Shaping an antibody Fv against an AMP-binding enzyme

A helical tyrosine, flanked by a histidine and a methionine, marks this site on an AMP-binding enzyme from Pseudomonadaceae. All structures and binding effects here are computed, and none is measured.

Target sequence: MRRIDGVQDAAVRLQGEGDEACLVGYVETRAEGAPGRVQIRRALHLSLPHYMIPSRIVLLESLPKTPSGKIDRKRLPEPA

Starting design: VH: EVQLQQSGAELVRPGALVKLSCKASGFTSTYYGMHWVKQRPEQGLELIGWIYDPLDITIYDPKFQDKASITADTSSNTAYLQLSSLTSEDTAVYYCARVGIHYIKYWGQGTTLTVSS VL: DIKMTQSPSSMSASLGESVTITCKASRDISKYLSWYQQKPWKSPKTLIYYTDRLEDGVPSRFSGSGSGQDYSLTISSLESDDTATYYCLQLYSPLPTFGSGTKLELK

In silico complex, binder last:
């Protein structure tokens, strides 16, 4: 699925507990001129309800992968 | 015409495992944003969790995290709810529900699960 | 998670009256609240989304209001068809939560 130009891959993780739990999006972008955090959130708002949209976006050059080539969610960095 | 069609009623014994299904049809876009809701007899609605397959997100209410497994098969536009280690507390009607644009809009007809010793 | 306190738990009212059902969230949910109607043995039906927007086909005698933590559903000119249980649902946090429900009976 191609949701946003310049996004190569993405993963989402729930962070925190209770009332402070939030979604963190990890977005792999390939090149200079790729969309920023604001552009990504704006595009998601066109197609997703608010509660499914990550409150934080972490941009990465590459997402961590398992040996099989799938995204390794356990190795995703903690957002700053 | 958009429709969420759920699998038929289930009568199972304690300790068993069951997998309920919810097939979406008539939507113009691919499957997105499916929720599972539990309702015990004469009780209110409880969200079990939701899945958004395109971003590989599955979110569970903590009270169901060791009970429920939500999956989806986009090729068949079908979502699944698997319930394990069944007890009488799992006797309920289970609904699937899907977002429209910004809110939960579409509801399945419900599947009655009865756990009887 | 965000706790939704819905009141009253049940009520009786006469045809033609107006009733109000309330939901209080444990935190500000910025108007991300929907109302659902459920009749016995039926699936829930969407009435109102985003606090005050009516779903297509819902009579205008249903209305919603609120902001912050405090929200209400008002049903004016009650009809016998309004006998149902009503639920609020917050859609602000990644884990949406329902109110406990209000059972409305027409006398």

Binder residues are marked HC (heavy chain) or LC (light chain) and numbered sequentially along each chain; unmarked residues are the target's. Initially, Tyr51 hydrogen-bonds to HC His35 and lies against HC Trp50, LC Leu91 and LC Pro96, while CDR-H2 reaches across the strand residues Val12, Leu14 and Leu23.

What does HC p.Ile104Trp/LC p.Arg27Asn do to the starting design?

Result: It ranks about level, and neither mutation is kept. In CDR-H3, the tryptophan turns a faint contact with Tyr51 into a hydrogen bond, while LC position 27 in CDR-L1 only grazes Asp19 with either residue. An added hydrogen bond need not bring a net gain.

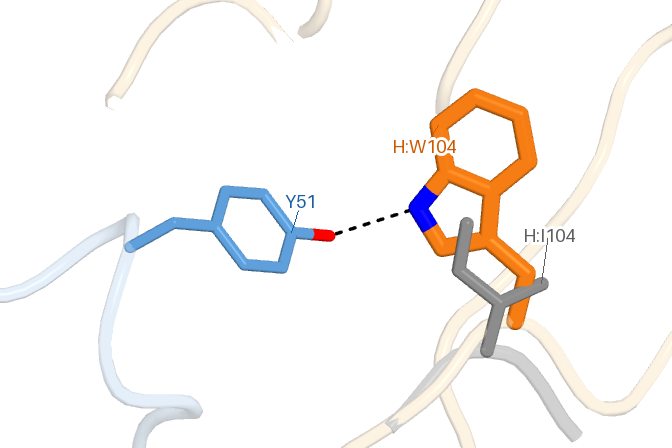
HC p.Ile104Trp beside Tyr51, with the old side chain gray, the new one orange and target residues blue. Each close-up shows one of several predicted models, with close polar atoms joined by dashes; the text follows the consensus of the predictions, so the two can differ.

How does HC p.Ile57Val fare in CDR-H2?

Result: The modelled interface improves, making this the running best. Valine, one carbon smaller, still rests on Val12. HC Leu55 gains a backbone-to-backbone hydrogen bond with Val12, although HC Asp56 loses its packing against Arg73. The smaller side chain may let the loop settle against the target strand.

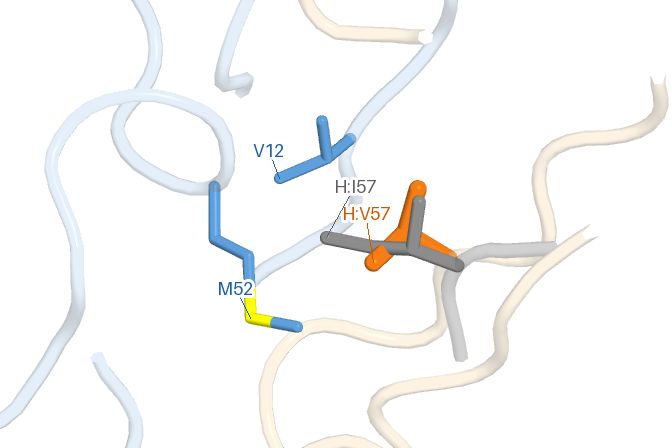
HC p.Ile57Val with Val12 and Met52.

What follows from HC p.Val57Ser/p.Ile104Asn?

Result: The pair ranks lower and is dropped. HC Ser57 only brushes Val12 and Arg73, HC Asn104 loses the faint Tyr51 contact, and the backbone bond from HC Leu55 to Val12 disappears. Gains elsewhere do not compensate: HC His35 against Tyr51, HC Tyr103 against Pro49, and a backbone bond from LC Asp1 to Gly18. Lost nonpolar contact at Val12 is a plausible cause, but the mutations are not separated.

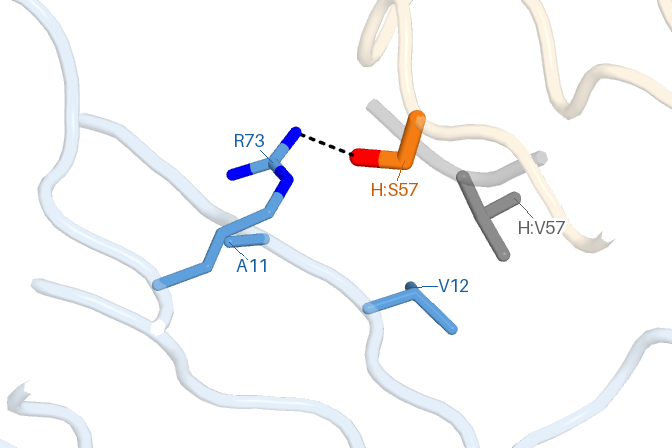
HC p.Val57Ser with Ala11, Val12 and Arg73.

What happens with HC p.Ile59Ser?

Result: This is a far poorer predicted binder, so isoleucine stays. In CDR-H2 it lies against Leu14 and Leu23, whereas the serine variant cannot be placed reliably on the target. A small polar side chain probably leaves these leucines without their hydrophobic partner.

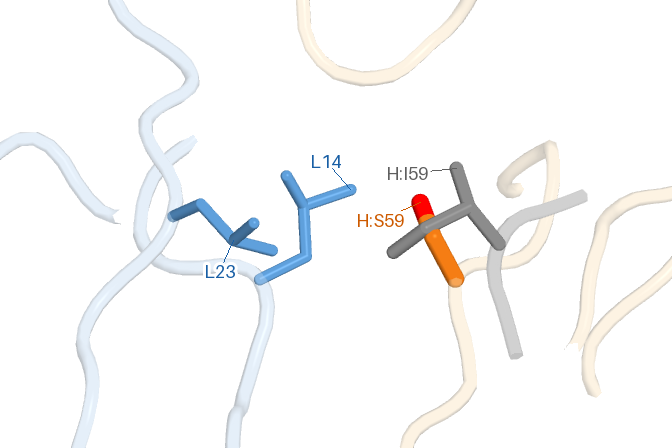
HC p.Ile59Ser with Leu14 and Leu23.

How does HC p.Asp56His/LC p.Leu95Arg compare?

Result: It is predicted to stabilize the complex, and both mutations enter the running best. HC His56 gives up the aspartate's salt bridge to Arg73 but keeps the backbone hydrogen bond to it, adds a hydrogen bond to Asp9, and nestles against Ala11 and Ile71. In CDR-L3, LC Arg95 lies against Leu14, where leucine made no lasting target contact. Either change could contribute.

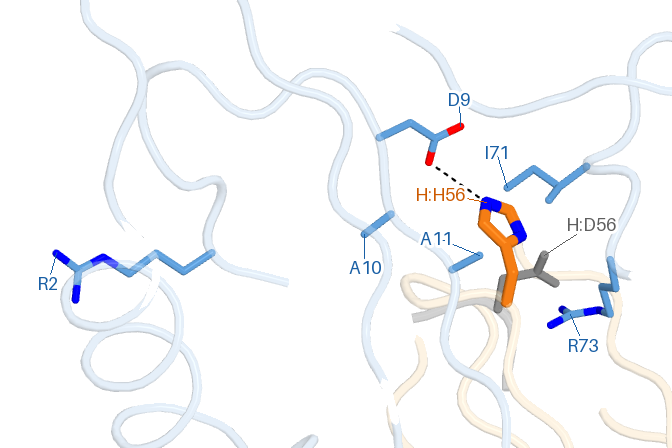
HC p.Asp56His among Asp9, Ala11, Ile71 and Arg73.

What about LC p.Arg95Trp?

Result: The modelled interface deteriorates sharply, and arginine is retained. Its contact with Leu14 gives way to a complex with no dependable arrangement. A flexible chain may fit beside Leu14 where a broad, rigid ring cannot.

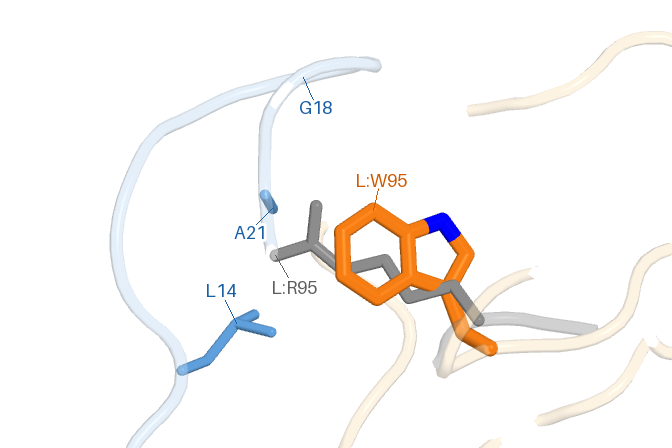
LC p.Arg95Trp near Leu14, Gly18 and Ala21.

What is the effect of HC p.Gly100Asp in CDR-H3?

Result: The variant is superior by the score and becomes the running best. Neither residue touches the target consistently, so contacts do not explain the gain. An effect on loop shape or overall charge is possible.

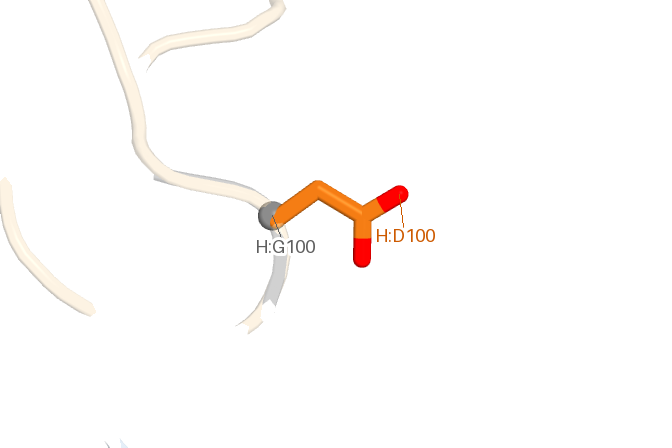
HC p.Gly100Asp, with no target residue close enough to be drawn.

Where does HC p.Leu55Val rank?

Result: It ranks far lower and is discarded. Both side chains meet Met1 and Val12 from CDR-H2, and the backbone bond to Val12 survives, so the contacts leave the drop unexplained. Valine is shorter and branches nearer the backbone, which may spoil the fit.

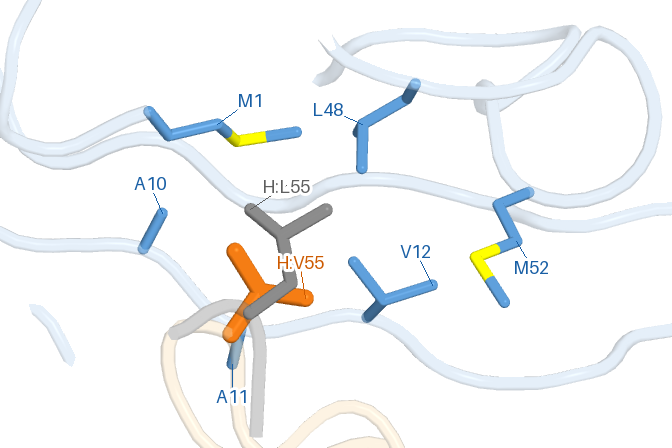
HC p.Leu55Val with Met1, Val12, Leu48 and Met52.

What does HC p.His56Met change?

Result: It is predicted to destabilize the complex, so histidine remains. Methionine keeps the Ile71 contact and the backbone bond to Arg73, but loses the Ala11 contact and the hydrogen bond to Asp9. Histidine seems to suit this mixed surface by offering both a flat ring and a hydrogen-bond donor.

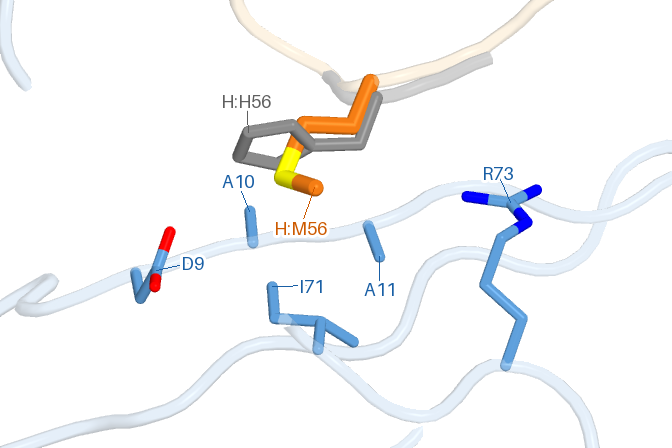
HC p.His56Met among Asp9, Ala11, Ile71 and Arg73.

How does LC p.Tyr92Met perform in CDR-L3?

Result: The ranking hardly moves, and tyrosine stays. Either side chain only skims His50 and Tyr51, suggesting that little depends on the ring here.

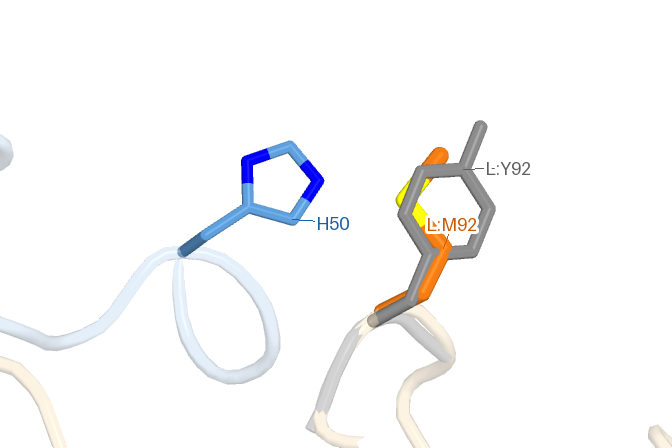
LC p.Tyr92Met beside His50.

What comes of HC p.Trp50Thr?

Result: The variant is far inferior by the score and is set aside. This CDR-H2 tryptophan spans Leu23, Tyr51 and Met52, linking the strand and helical parts of the site. With threonine, probably too small to cover them, the binder's placement becomes uncertain.

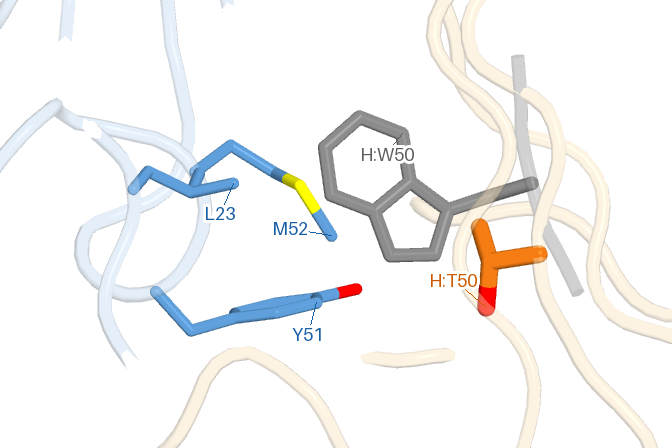
HC p.Trp50Thr with Leu23, Tyr51 and Met52.

What does LC p.Tyr32Phe do in CDR-L1?

Result: Predicted binding is essentially unchanged, and the running best stands. Both rings lean on His50, so the hydroxyl appears dispensable.

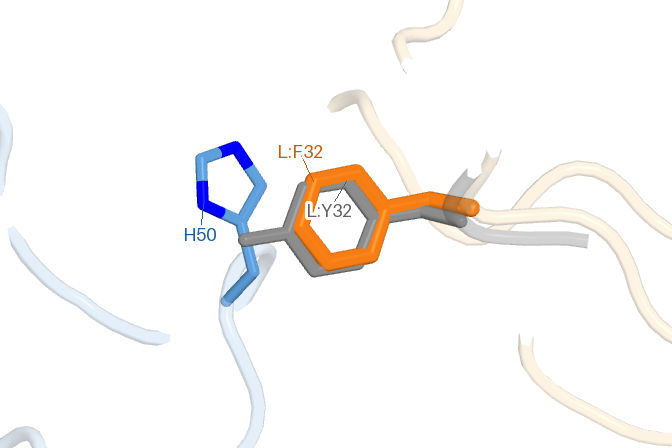
LC p.Tyr32Phe beside His50.

How does HC p.Trp50Arg/p.Ile59Ala fare?

Result: It ranks far lower, and neither mutation is carried forward. The original residues together cover Leu14, Leu23, Tyr51 and Met52; the variant yields no trustworthy model of the complex. A charge and a very short side chain probably suit this hydrophobic patch poorly, though their shares of the loss are unknown.

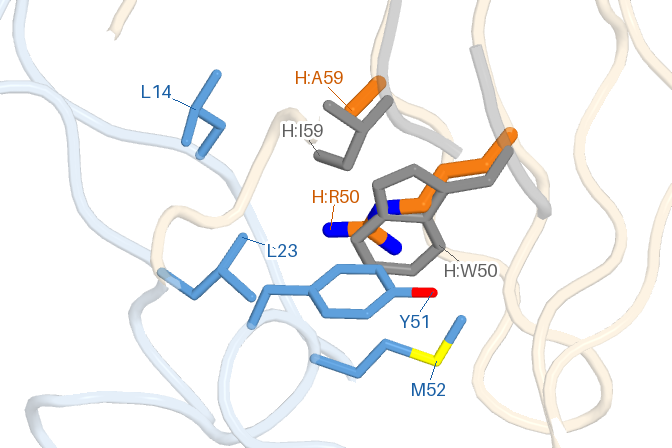
HC p.Trp50Arg/p.Ile59Ala laid onto the earlier design's pose, with Leu14, Leu23, Tyr51 and Met52.

What happens with HC p.Val57Ile at this stage?

Result: Restoring isoleucine gives a poorer predicted binder, so valine is kept. Both touch Val12, and the contacts offer no explanation. The preference nevertheless matches the earlier comparison, suggesting limited room for the extra carbon.

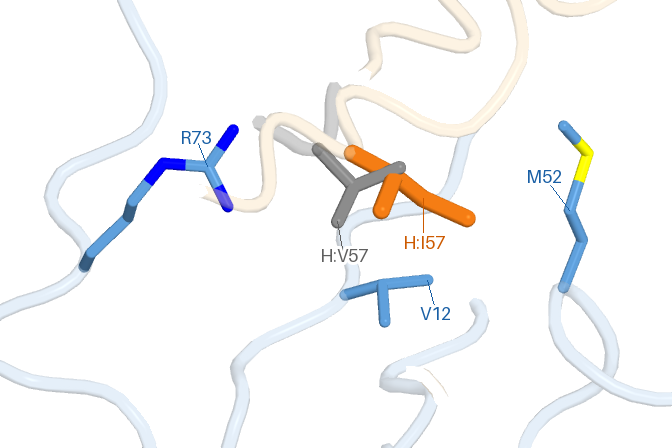
HC p.Val57Ile with Val12, Met52 and Arg73.

What is the effect of HC p.Ser29Asn/p.Ile104Leu?

Result: The modelled interface is about as good as before, and the pair is not adopted. HC position 29 in CDR-H1 makes no steady contact either way, and HC Leu104 grazes Tyr51 as isoleucine did. LC Tyr92 settles against His50 without evident benefit.

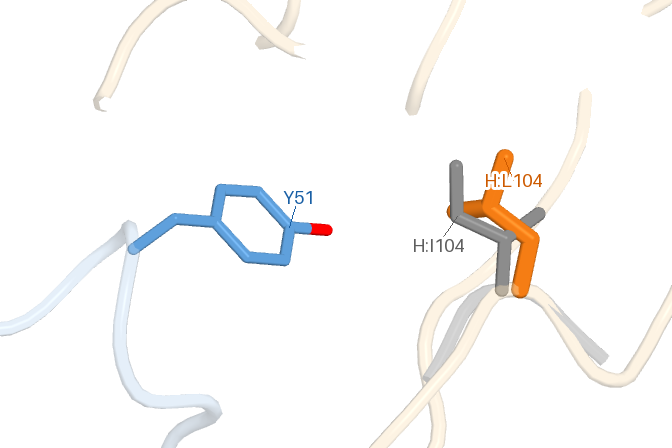
HC p.Ile104Leu beside Tyr51.

The overall best carries HC p.Asp56His/p.Ile57Val/p.Gly100Asp and LC p.Leu95Arg. It ranks far higher than the start, and its interface is predicted with confidence.

Final design: VH: EVQLQQSGAELVRPGALVKLSCKASGFTSTYYGMHWVKQRPEQGLELIGWIYDPLHVTIYDPKFQDKASITADTSSNTAYLQLSSLTSEDTAVYYCARVDIHYIKYWGQGTTLTVSS VL: DIKMTQSPSSMSASLGESVTITCKASRDISKYLSWYQQKPWKSPKTLIYYTDRLEDGVPSRFSGSGSGQDYSLTISSLESDDTATYYCLQLYSPRPTFGSGTKLELK

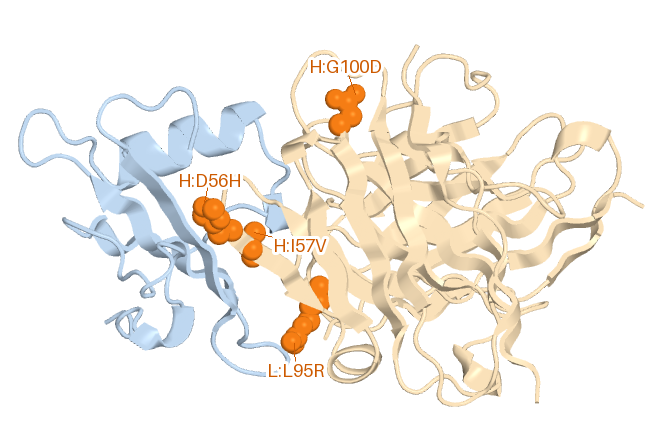
The whole final complex, with the target pale blue, the binder pale orange and side chains that differ from the start as orange spheres.

The predictions favor a hydrophobic core built on CDR-H2: a large aromatic, HC Trp50, across Leu23, Tyr51 and Met52, and a bulky aliphatic, HC Ile59, over Leu14 and Leu23. Near Val12 they favor leucine at HC 55, with its backbone bond to the strand, and compact valine at HC 57. Histidine at HC 56 serves both Asp9 and its nonpolar neighbors. Flexible LC Arg95 fits beside Leu14, and HC Asp100 is favored without direct contact.

Around Tyr51, the best model retains HC His35, LC Leu91 and LC Pro96, though none is varied here. Either tyrosine or phenylalanine at LC 32 suits His50, and LC 92 tolerates methionine. The predictions argue against small or polar replacements at HC 50 and 59, valine at HC 55, methionine at HC 56, isoleucine at HC 57 and tryptophan at LC 95.